# A nanobody against an acidic site on a SMI1 / KNR4 family protein

A surface that mixes carboxylates with exposed aromatic and aliphatic side chains asks a binder to cover nonpolar patches without stranding the neighbouring charges. This site on a SMI1 / KNR4 family (SUKH-1) protein from Eubacteriales poses that problem for a 120-residue nanobody. All structures and binding outcomes here are computed, and none is measured.

Target sequence: MWAKFDFNDPYEGEIIESINNIPIPVEYIDFMKKHNGGEGDTGKSWLLLYPFEELVEINEDYQEYLKDGFIIGSNGGGELFGINGDGKYFIVPDIVEEEYLTVIGNSIENLPEDINRYWSNQ

Starting nanobody: EVQLAESGGGLVEPGGSLRLSCAASGRLFSIYIAGWGRQAPGKQRELVATIVGGRFTDYVDSVKGRFTISRDNAKNTVYLQMNSLKPEDTAVYYCNARRRLPNGERRDSWGQGTQVTVSS

This is the structural model for those sequences.
């Protein structure tokens, strides 16, 4: 639920279609064209979505730790959020170990609810 | 690497206000957690306010309700509005930026500091 999310202005720059050879879902690109990231409270977690133009540089640090995904945001409290090669959304600790990666959903529109469901099941 | 430069310190009477500014340079400042610490004479530096992104703030109890951290990522600038200042707020105030690397190491940057003195 994006109801109280503080969105950035729309992304208007050049569109890239992959990060670290992982395809960026078209629905994510369309979302960022309307809202270039932002931040808000999902109900159970803070969510900071990084601006589209920063993703390549941010993910240079993660290339050796994430073989099938890239990072799109964080909660500022120990977890990162990302998209894998199947276009699924995941959560992982910010000390990145792939064995602790958990797929939580399949669309950006549902991401706040998927994050809340993850924490409800812990 | 992020570099930080503080300004806005000075001498103020008890009950007064000051606004500190921190100019950041370097790439990806927006993903760093920003903050303000202070070091009083003879004491260890303590972090007193932090901000995640542009809106998620946290404060130590001794400054809650009196200090407000804010951030303008378009200008790479962090602010500390200090109201109702007390003599015990006298310290050198430091801007801070921190980030965890994927291997678990913490990257932690501090500015050079700006003196705040609260005295009658």
């Amino acid at each position: 639920m994006w109801a109280k999310f503080d969105f950035n202005d729309p992304y208007e720059g050049e569109i890239i279609e992959s990060i670290n050879n992982i395809p960026i879902p078209v629905e994510y690109i369309d979302f960022m064209k309307k809202h270039n990231g932002g931040e808000g409270d999902t109900g159970k977690s803070w969510l900071l979505l990084y601006p589209f133009e920063e993703l390549v540089e941010i993910n240079e640090d993660y290339q050796e730790y994430l073989k099938d995904g890239f990072i799109i945001g964080s909660n500022g409290g120990g977890e990162l959020f990302g998209i894998n090669g199947d276009g699924k959304y995941f959560i992982v600790p910010d000390i990145v170990e792939e064995e602790y990666l958990t797929v939580i959903g399949n669309s950006i529109e549902n991401l706040p609810e998927d994050i809340n469901r993850y924490w409800s099941n812990q | 690497e992020v570099q930080l430069a503080e300004s806005g310190g000075g001498l103020v009477e008890p009950g007064g206000s000051l606004r500190l500014s921190c100019a950041a340079s370097g790439r990806l400042f927006s993903i760093y957690i920003a903050g303000w610490g202070r070091q009083a004479p003879g004491k260890q530096r303590e972090l007193v306010a932090t901000i995640v992104g542009g809106r998620f703030t946290d404060y130590v109890d001794s400054v809650k309700g009196r200090f407000t951290i804010s951030r303008d990522n378009a200008k790479n600038t962090v602010y500390l509005q200090m109201n109702s200042l007390k003599p015990e707020d006298t310290a050198v105030y430091y801007c801070n930026a921190r980030r965890r690397l994927p291997n678990g190491e913490r990257r932690d940057s501090w500015g050079q500091g700006t003196q705040v003195t609260v005295s009658s």

Numbering is sequential along each chain, not by an antibody scheme. Each variant is made from the baseline, the best design so far, and its edits carry forward only if it comes out ahead.

## CDR1 and its neighbouring loops

R27L/L28V changes binder Arg27, which forms a salt bridge with target Glu57, and binder Leu28, which rests on target Glu57 and Ile58. The variant comes out behind in the prediction. Val28 touches target Glu54, Glu57 and Ile58, but Leu27 finds no lasting partner. The lost charge pair may be the cost, although neither edit is isolated.

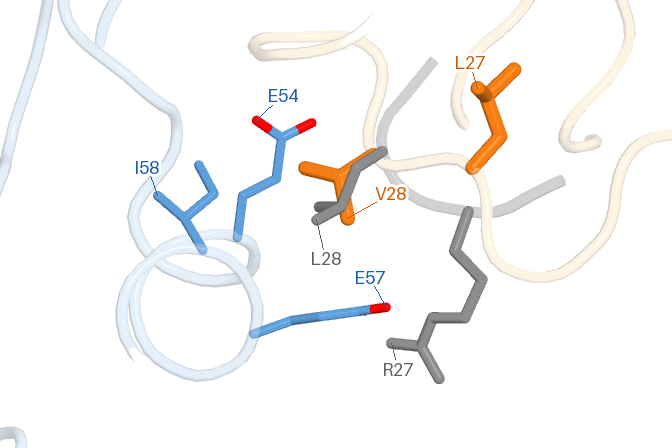
R27L/L28V by target Glu54, Glu57 and Ile58, with old side chains gray, new ones orange and target residues blue. Throughout, dashed lines are the polar contacts of just the one model drawn; only those that persist from model to model count as bonds in the text.

L28I/G53S alters the same leucine and binder Gly53, which only grazes target Glu39 and Leu48. Computed binding goes down sharply. The nanobody cannot be placed reliably, so contacts offer no explanation.

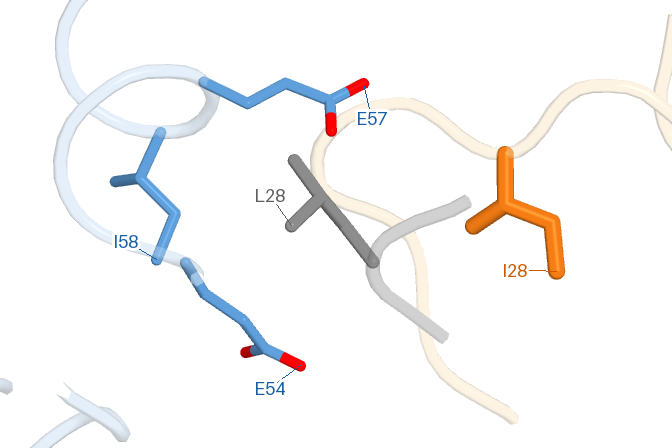
L28I, laid onto the earlier pose, with target Glu54, Glu57 and Ile58.

L28K puts a positive charge where the leucine meets target Glu57 and Ile58. The prediction is about level, and Leu28 stays. Lys28 keeps those contacts and adds a salt bridge to target Asp61, whose benefit may be offset by the cost of shedding water.

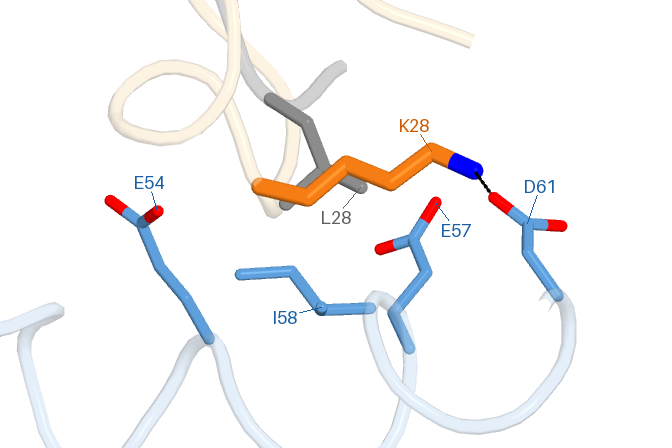
L28K with target Glu54, Glu57, Ile58 and Asp61.

S30F/P102N replaces binder Ser30, hydrogen-bonded to target Glu54, and Pro102 in CDR3, which nestles among target Asp61, Tyr62, Tyr65 and Val96 and pairs backbones with Val96. This variant falls far behind in the prediction. Phe30 reaches target Leu48, Tyr50 and Pro51, but binder Leu28 loses its contacts and Asn102 leaves target Asp61 and Tyr62. Either the added bulk or the loss of proline's rigid ring could be responsible.

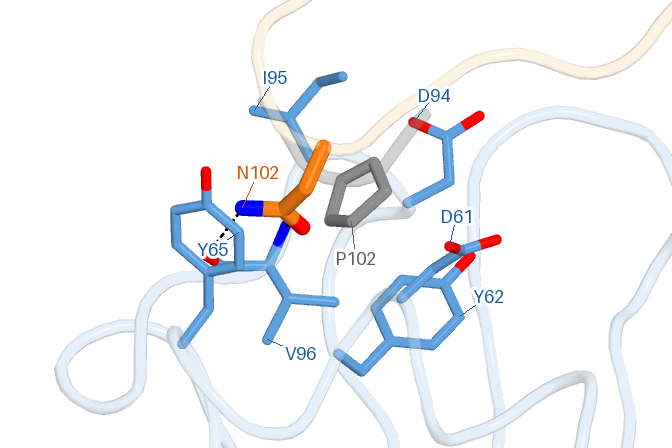
P102N with target Asp61, Tyr62, Tyr65, Asp94, Ile95 and Val96.

## CDR2 and the aromatic patches

F56M exchanges the binder phenylalanine lying against target Trp46. Computed binding goes up, and Met56 enters the baseline. It touches the same tryptophan, so the contacts do not explain the gain; a flexible thioether may simply fit the indole better.

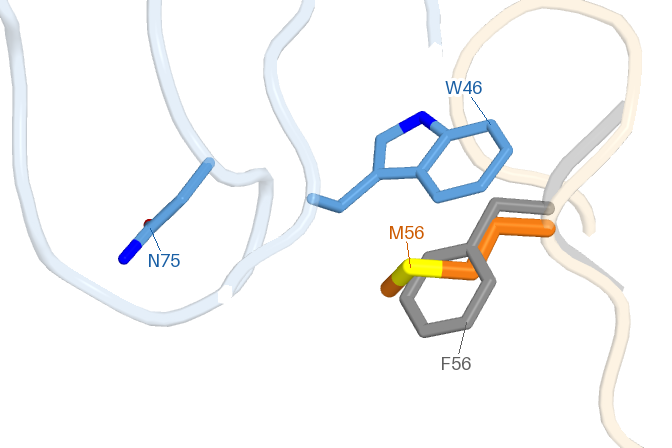
F56M with target Trp46 and Asn75.

I31N/R55K changes binder Ile31, seated on target Tyr50 and Ile58, and binder Arg55, which lies along target Trp46, forms a salt bridge with Asp6 and bonds through its backbone to Glu39. The pair comes out behind in the prediction. Lys55 preserves the arginine's contacts, whereas Asn31 loses Tyr50 and binder Val52 and Arg100 lose packing. Reduced nonpolar contact is a plausible cause.

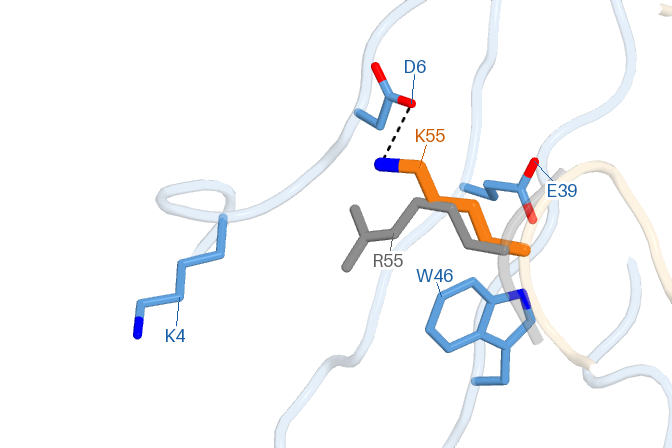
R55K with target Lys4, Asp6, Glu39 and Trp46.

G54Q/P102Y enlarges binder Gly54, whose backbone bonds to target Glu39, and the proline beside target Tyr62 and Tyr65. Computed binding drops steeply, and no dependable pose emerges. Glycine and proline both shape turns, so either edit could distort its loop.

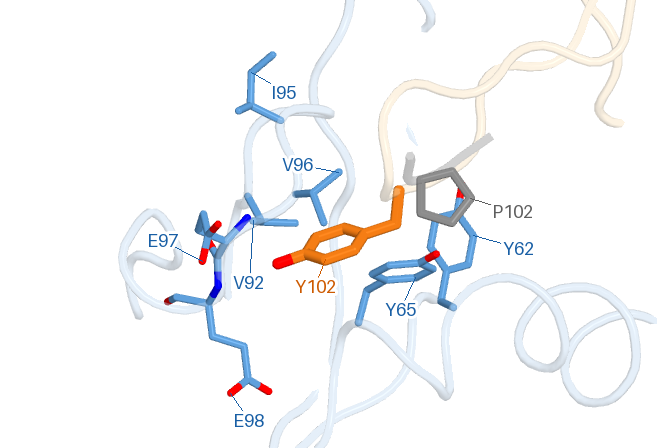
P102Y with target Tyr62, Tyr65, Ile95, Val96 and nearby residues.

I31N alone makes the binder's contact with target Tyr50 and Ile58 polar. It comes out far behind in the prediction. Asn31 keeps only Ile58, and binder Val52 again leaves target Gly76, suggesting that on this baseline the amide cannot sustain the packing.

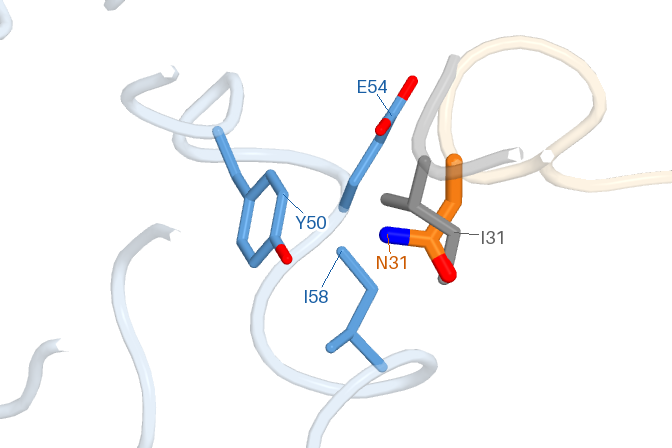
I31N with target Tyr50, Glu54 and Ile58.

G53N adds a side chain where the binder skims target Glu39 and Leu48. The result is a large fall in computed binding. Asn53 makes only glancing contacts, while binder Val52 loses target Gly76, Pro102 loses its packing against target Val96, and Arg55 loses its salt bridge. The turn probably needs glycine's small size or backbone freedom.

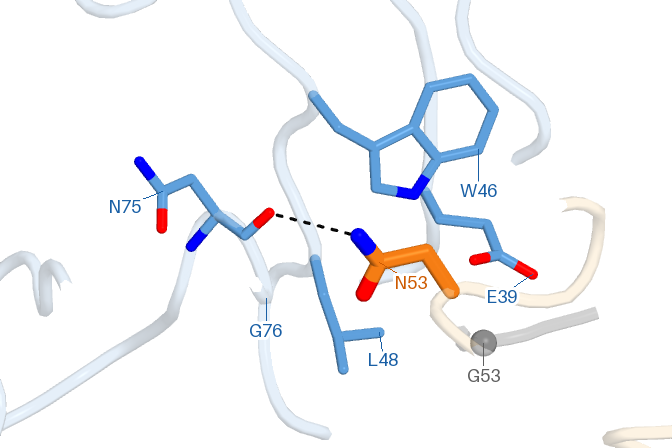
G53N with target Glu39, Trp46, Leu48, Asn75 and Gly76.

L28A/R55K trims binder Leu28, now against target Glu54, Glu57 and Ile58, and swaps the arginine paired with target Asp6. The variant comes out ahead in the prediction and becomes the baseline. Lys55 retains the old contacts, and Ala28 touches only Glu57. Binder Arg27 loses its salt bridge, but the backbones of binder Phe29 and Ser30 gain hydrogen bonds to target Glu54. A smaller residue may let CDR1 settle closer, though neither edit can be credited alone.

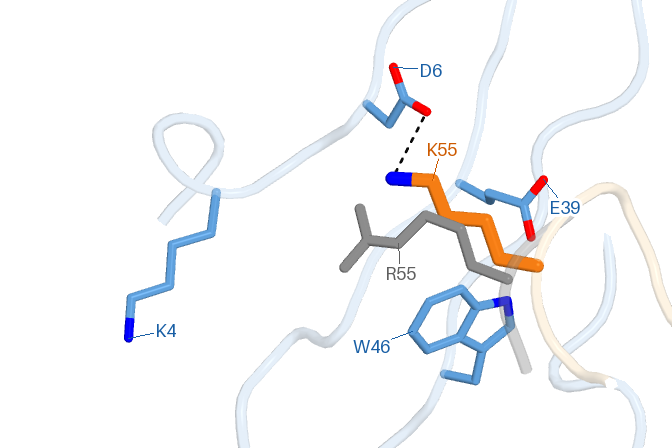
R55K beside target Lys4, Asp6, Glu39 and Trp46.

V52S/P102G shrinks binder Val52, now only brushing target Glu39 and Gly76, and removes the proline ring from target Tyr62 and Tyr65. Computed binding goes far down, with no trustworthy pose to inspect. Lost nonpolar surface and a looser CDR3 are possible causes.

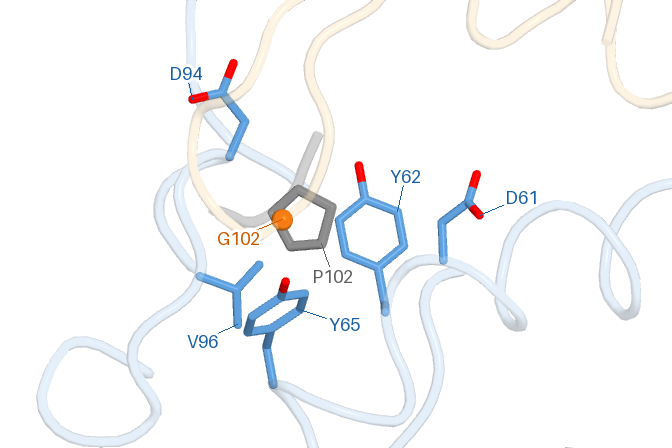
P102G with target Asp61, Tyr62, Tyr65, Asp94 and Val96.

V52I lengthens that lightly engaged valine by one carbon. The prediction is essentially unchanged, and the baseline stands. Ile52 still hardly reaches target Glu39 and Gly76, which may be why.

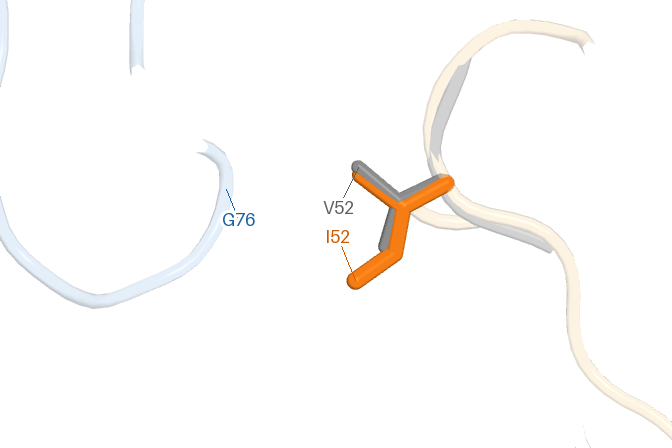
V52I with target Gly76.

I31N/V52I combines that edit with replacement of the binder isoleucine on target Tyr50 and Ile58. Computed binding goes up, and both edits carry forward. Asn31 now holds both Tyr50 and Ile58, Ile52 meets target Gly76, and binder Arg27 regains its salt bridge, although binder Arg107 loses one to target Asp61. Neither edit helps alone, so they may support each other. However, I31N alone was assessed before L28A/R55K, which could also matter.

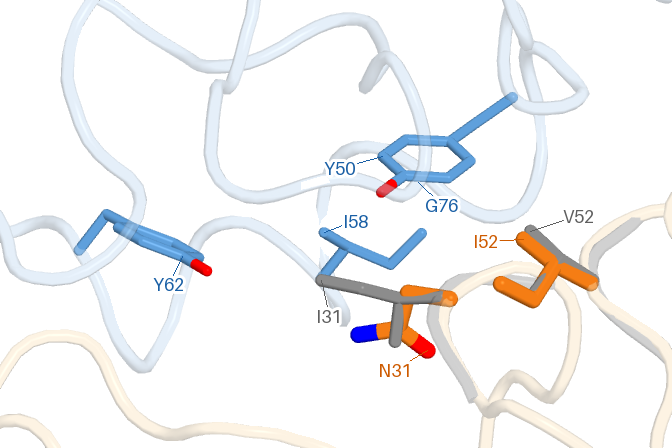
I31N/V52I with target Tyr50, Ile58, Tyr62 and Gly76.

## Backbone contacts of CDR1 and CDR2

A28L/G54N enlarges binder Ala28, which now touches target Glu54 and bonds through its backbone to Glu57, and binder Gly54, bonded to target Glu39. The variant lands far behind in the prediction. Asn54 keeps its bond, but Leu28 scarcely contacts the target and binder Phe29 loses its backbone bond. Leucine may no longer fit the way CDR1 sits.

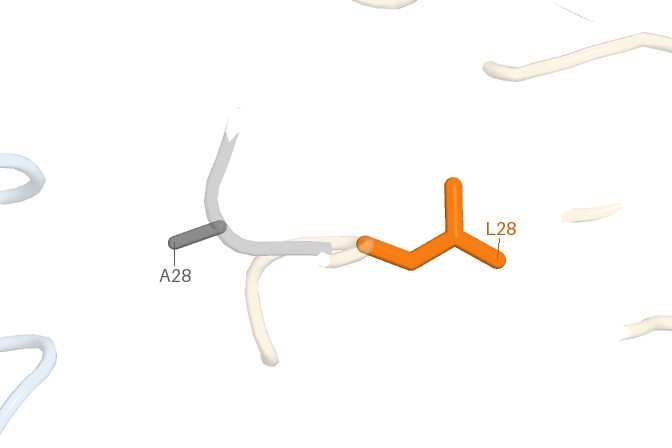
A28L, with the old binder laid onto the new pose.

F29R replaces the binder phenylalanine whose backbone bonds to target Glu54. Computed binding goes down heavily. The pose shifts, Arg29 lies against target Ile58, and binder Ala28 loses its contacts. The phenyl ring may support the loop from within.

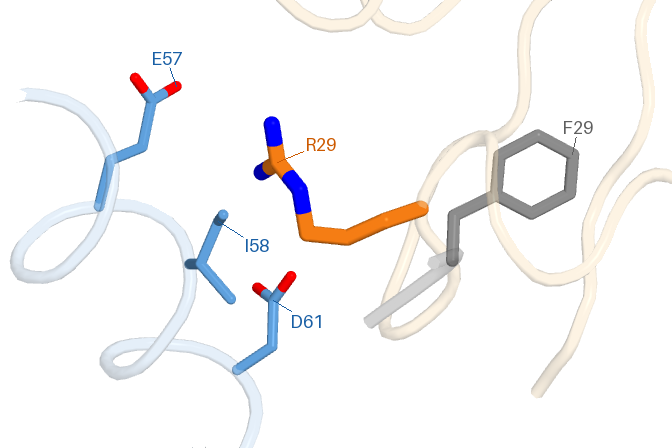
F29R with target Glu57, Ile58 and Asp61, the old binder laid onto the new pose.

F29R/L101R repeats that edit and charges binder Leu101, which is marginally in touch with target Asp61 and Asp94. It too comes out far behind in the prediction. Arg29 forms a salt bridge with target Glu57 as binder Arg27 loses its own, and Arg101 meets target Ile95. The added charge appears to displace an existing interaction.

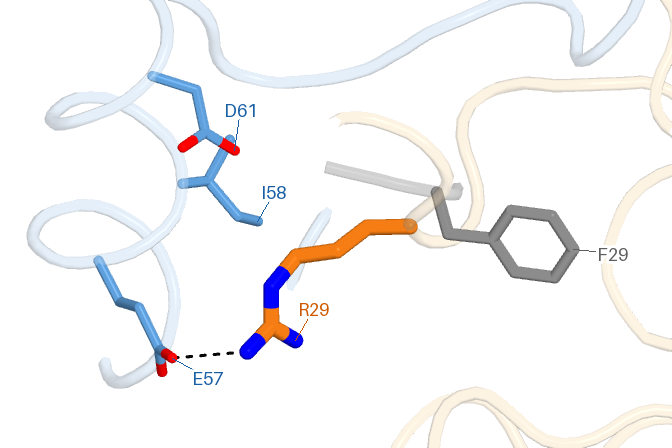
F29R from the paired variant with target Glu57, Ile58 and Asp61, the old binder laid onto the new pose.

G54N/R107K changes the binder glycine bonded to target Glu39, along with binder Arg107, now without a stable target partner. Computed binding goes down. Asn54 keeps the bond and Lys107 remains unengaged, leaving the decline unexplained by contacts.

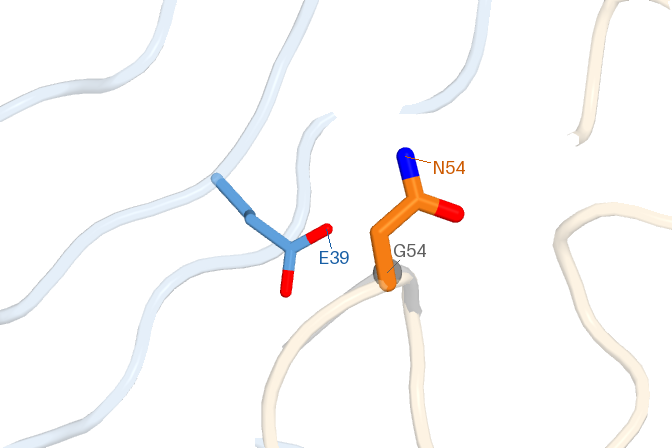
G54N with target Glu39.

S30I/G53R replaces binder Ser30, which touches target Pro51 and hydrogen-bonds to Glu54, and binder Gly53, near target Glu39 and Leu48. The prediction puts it far behind. Ile30 lies against target Glu54, Glu57 and Ile58 without serine's bonds to Glu54, Arg53 bonds to target Tyr50, and binder Ala28 loses its hold. The larger side chains seem to gain contacts at the expense of CDR1's fit.

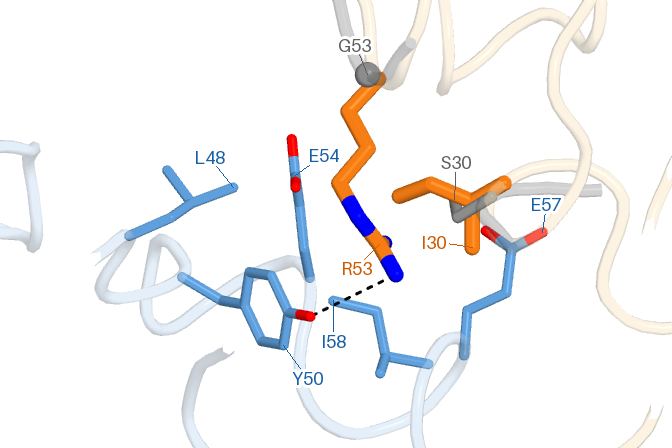
S30I/G53R with target Leu48, Tyr50, Glu54, Glu57 and Ile58, the old binder laid onto the new pose.

## The whole interface

The best design carries L28A/I31N/V52I/R55K/F56M. It comes out far ahead of the start in the prediction, with a confidently modelled interface.

Final nanobody: EVQLAESGGGLVEPGGSLRLSCAASGRAFSNYIAGWGRQAPGKQRELVATIIGGKMTDYVDSVKGRFTISRDNAKNTVYLQMNSLKPEDTAVYYCNARRRLPNGERRDSWGQGTQVTVSS

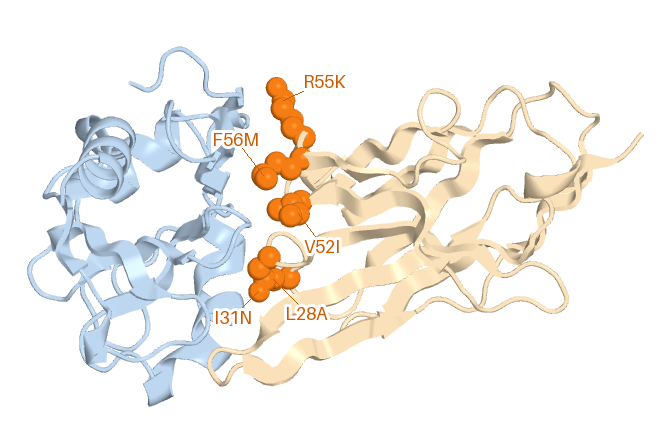
The final complex, with the target pale blue, the binder pale orange and side chains that differ from the start as orange spheres.

The predictions favor positive side chains placed at particular acids: binder Arg27 at target Glu57 and Glu60, Lys55 at target Asp6, Arg99 at target Asp61 and Arg100 at target Asp94. In CDR1 they favor small Ala28, aromatic Phe29 and hydrogen-bonding Ser30, whose backbones engage target Glu54 and Glu57. Nonpolar contact comes from binder Met56 on target Trp46, Ile52 on target Gly76, and Pro102 among target Tyr62, Tyr65 and Val96. Binder Asn31 is favored only alongside the other retained edits.

The predictions argue against replacing binder Gly53 or Phe29 and, on evidence from paired edits only, against replacing Gly54 or Pro102 or adding bulk at position 30. Even on this acidic surface, they favor preserving the fit of the loops over adding more positive charge.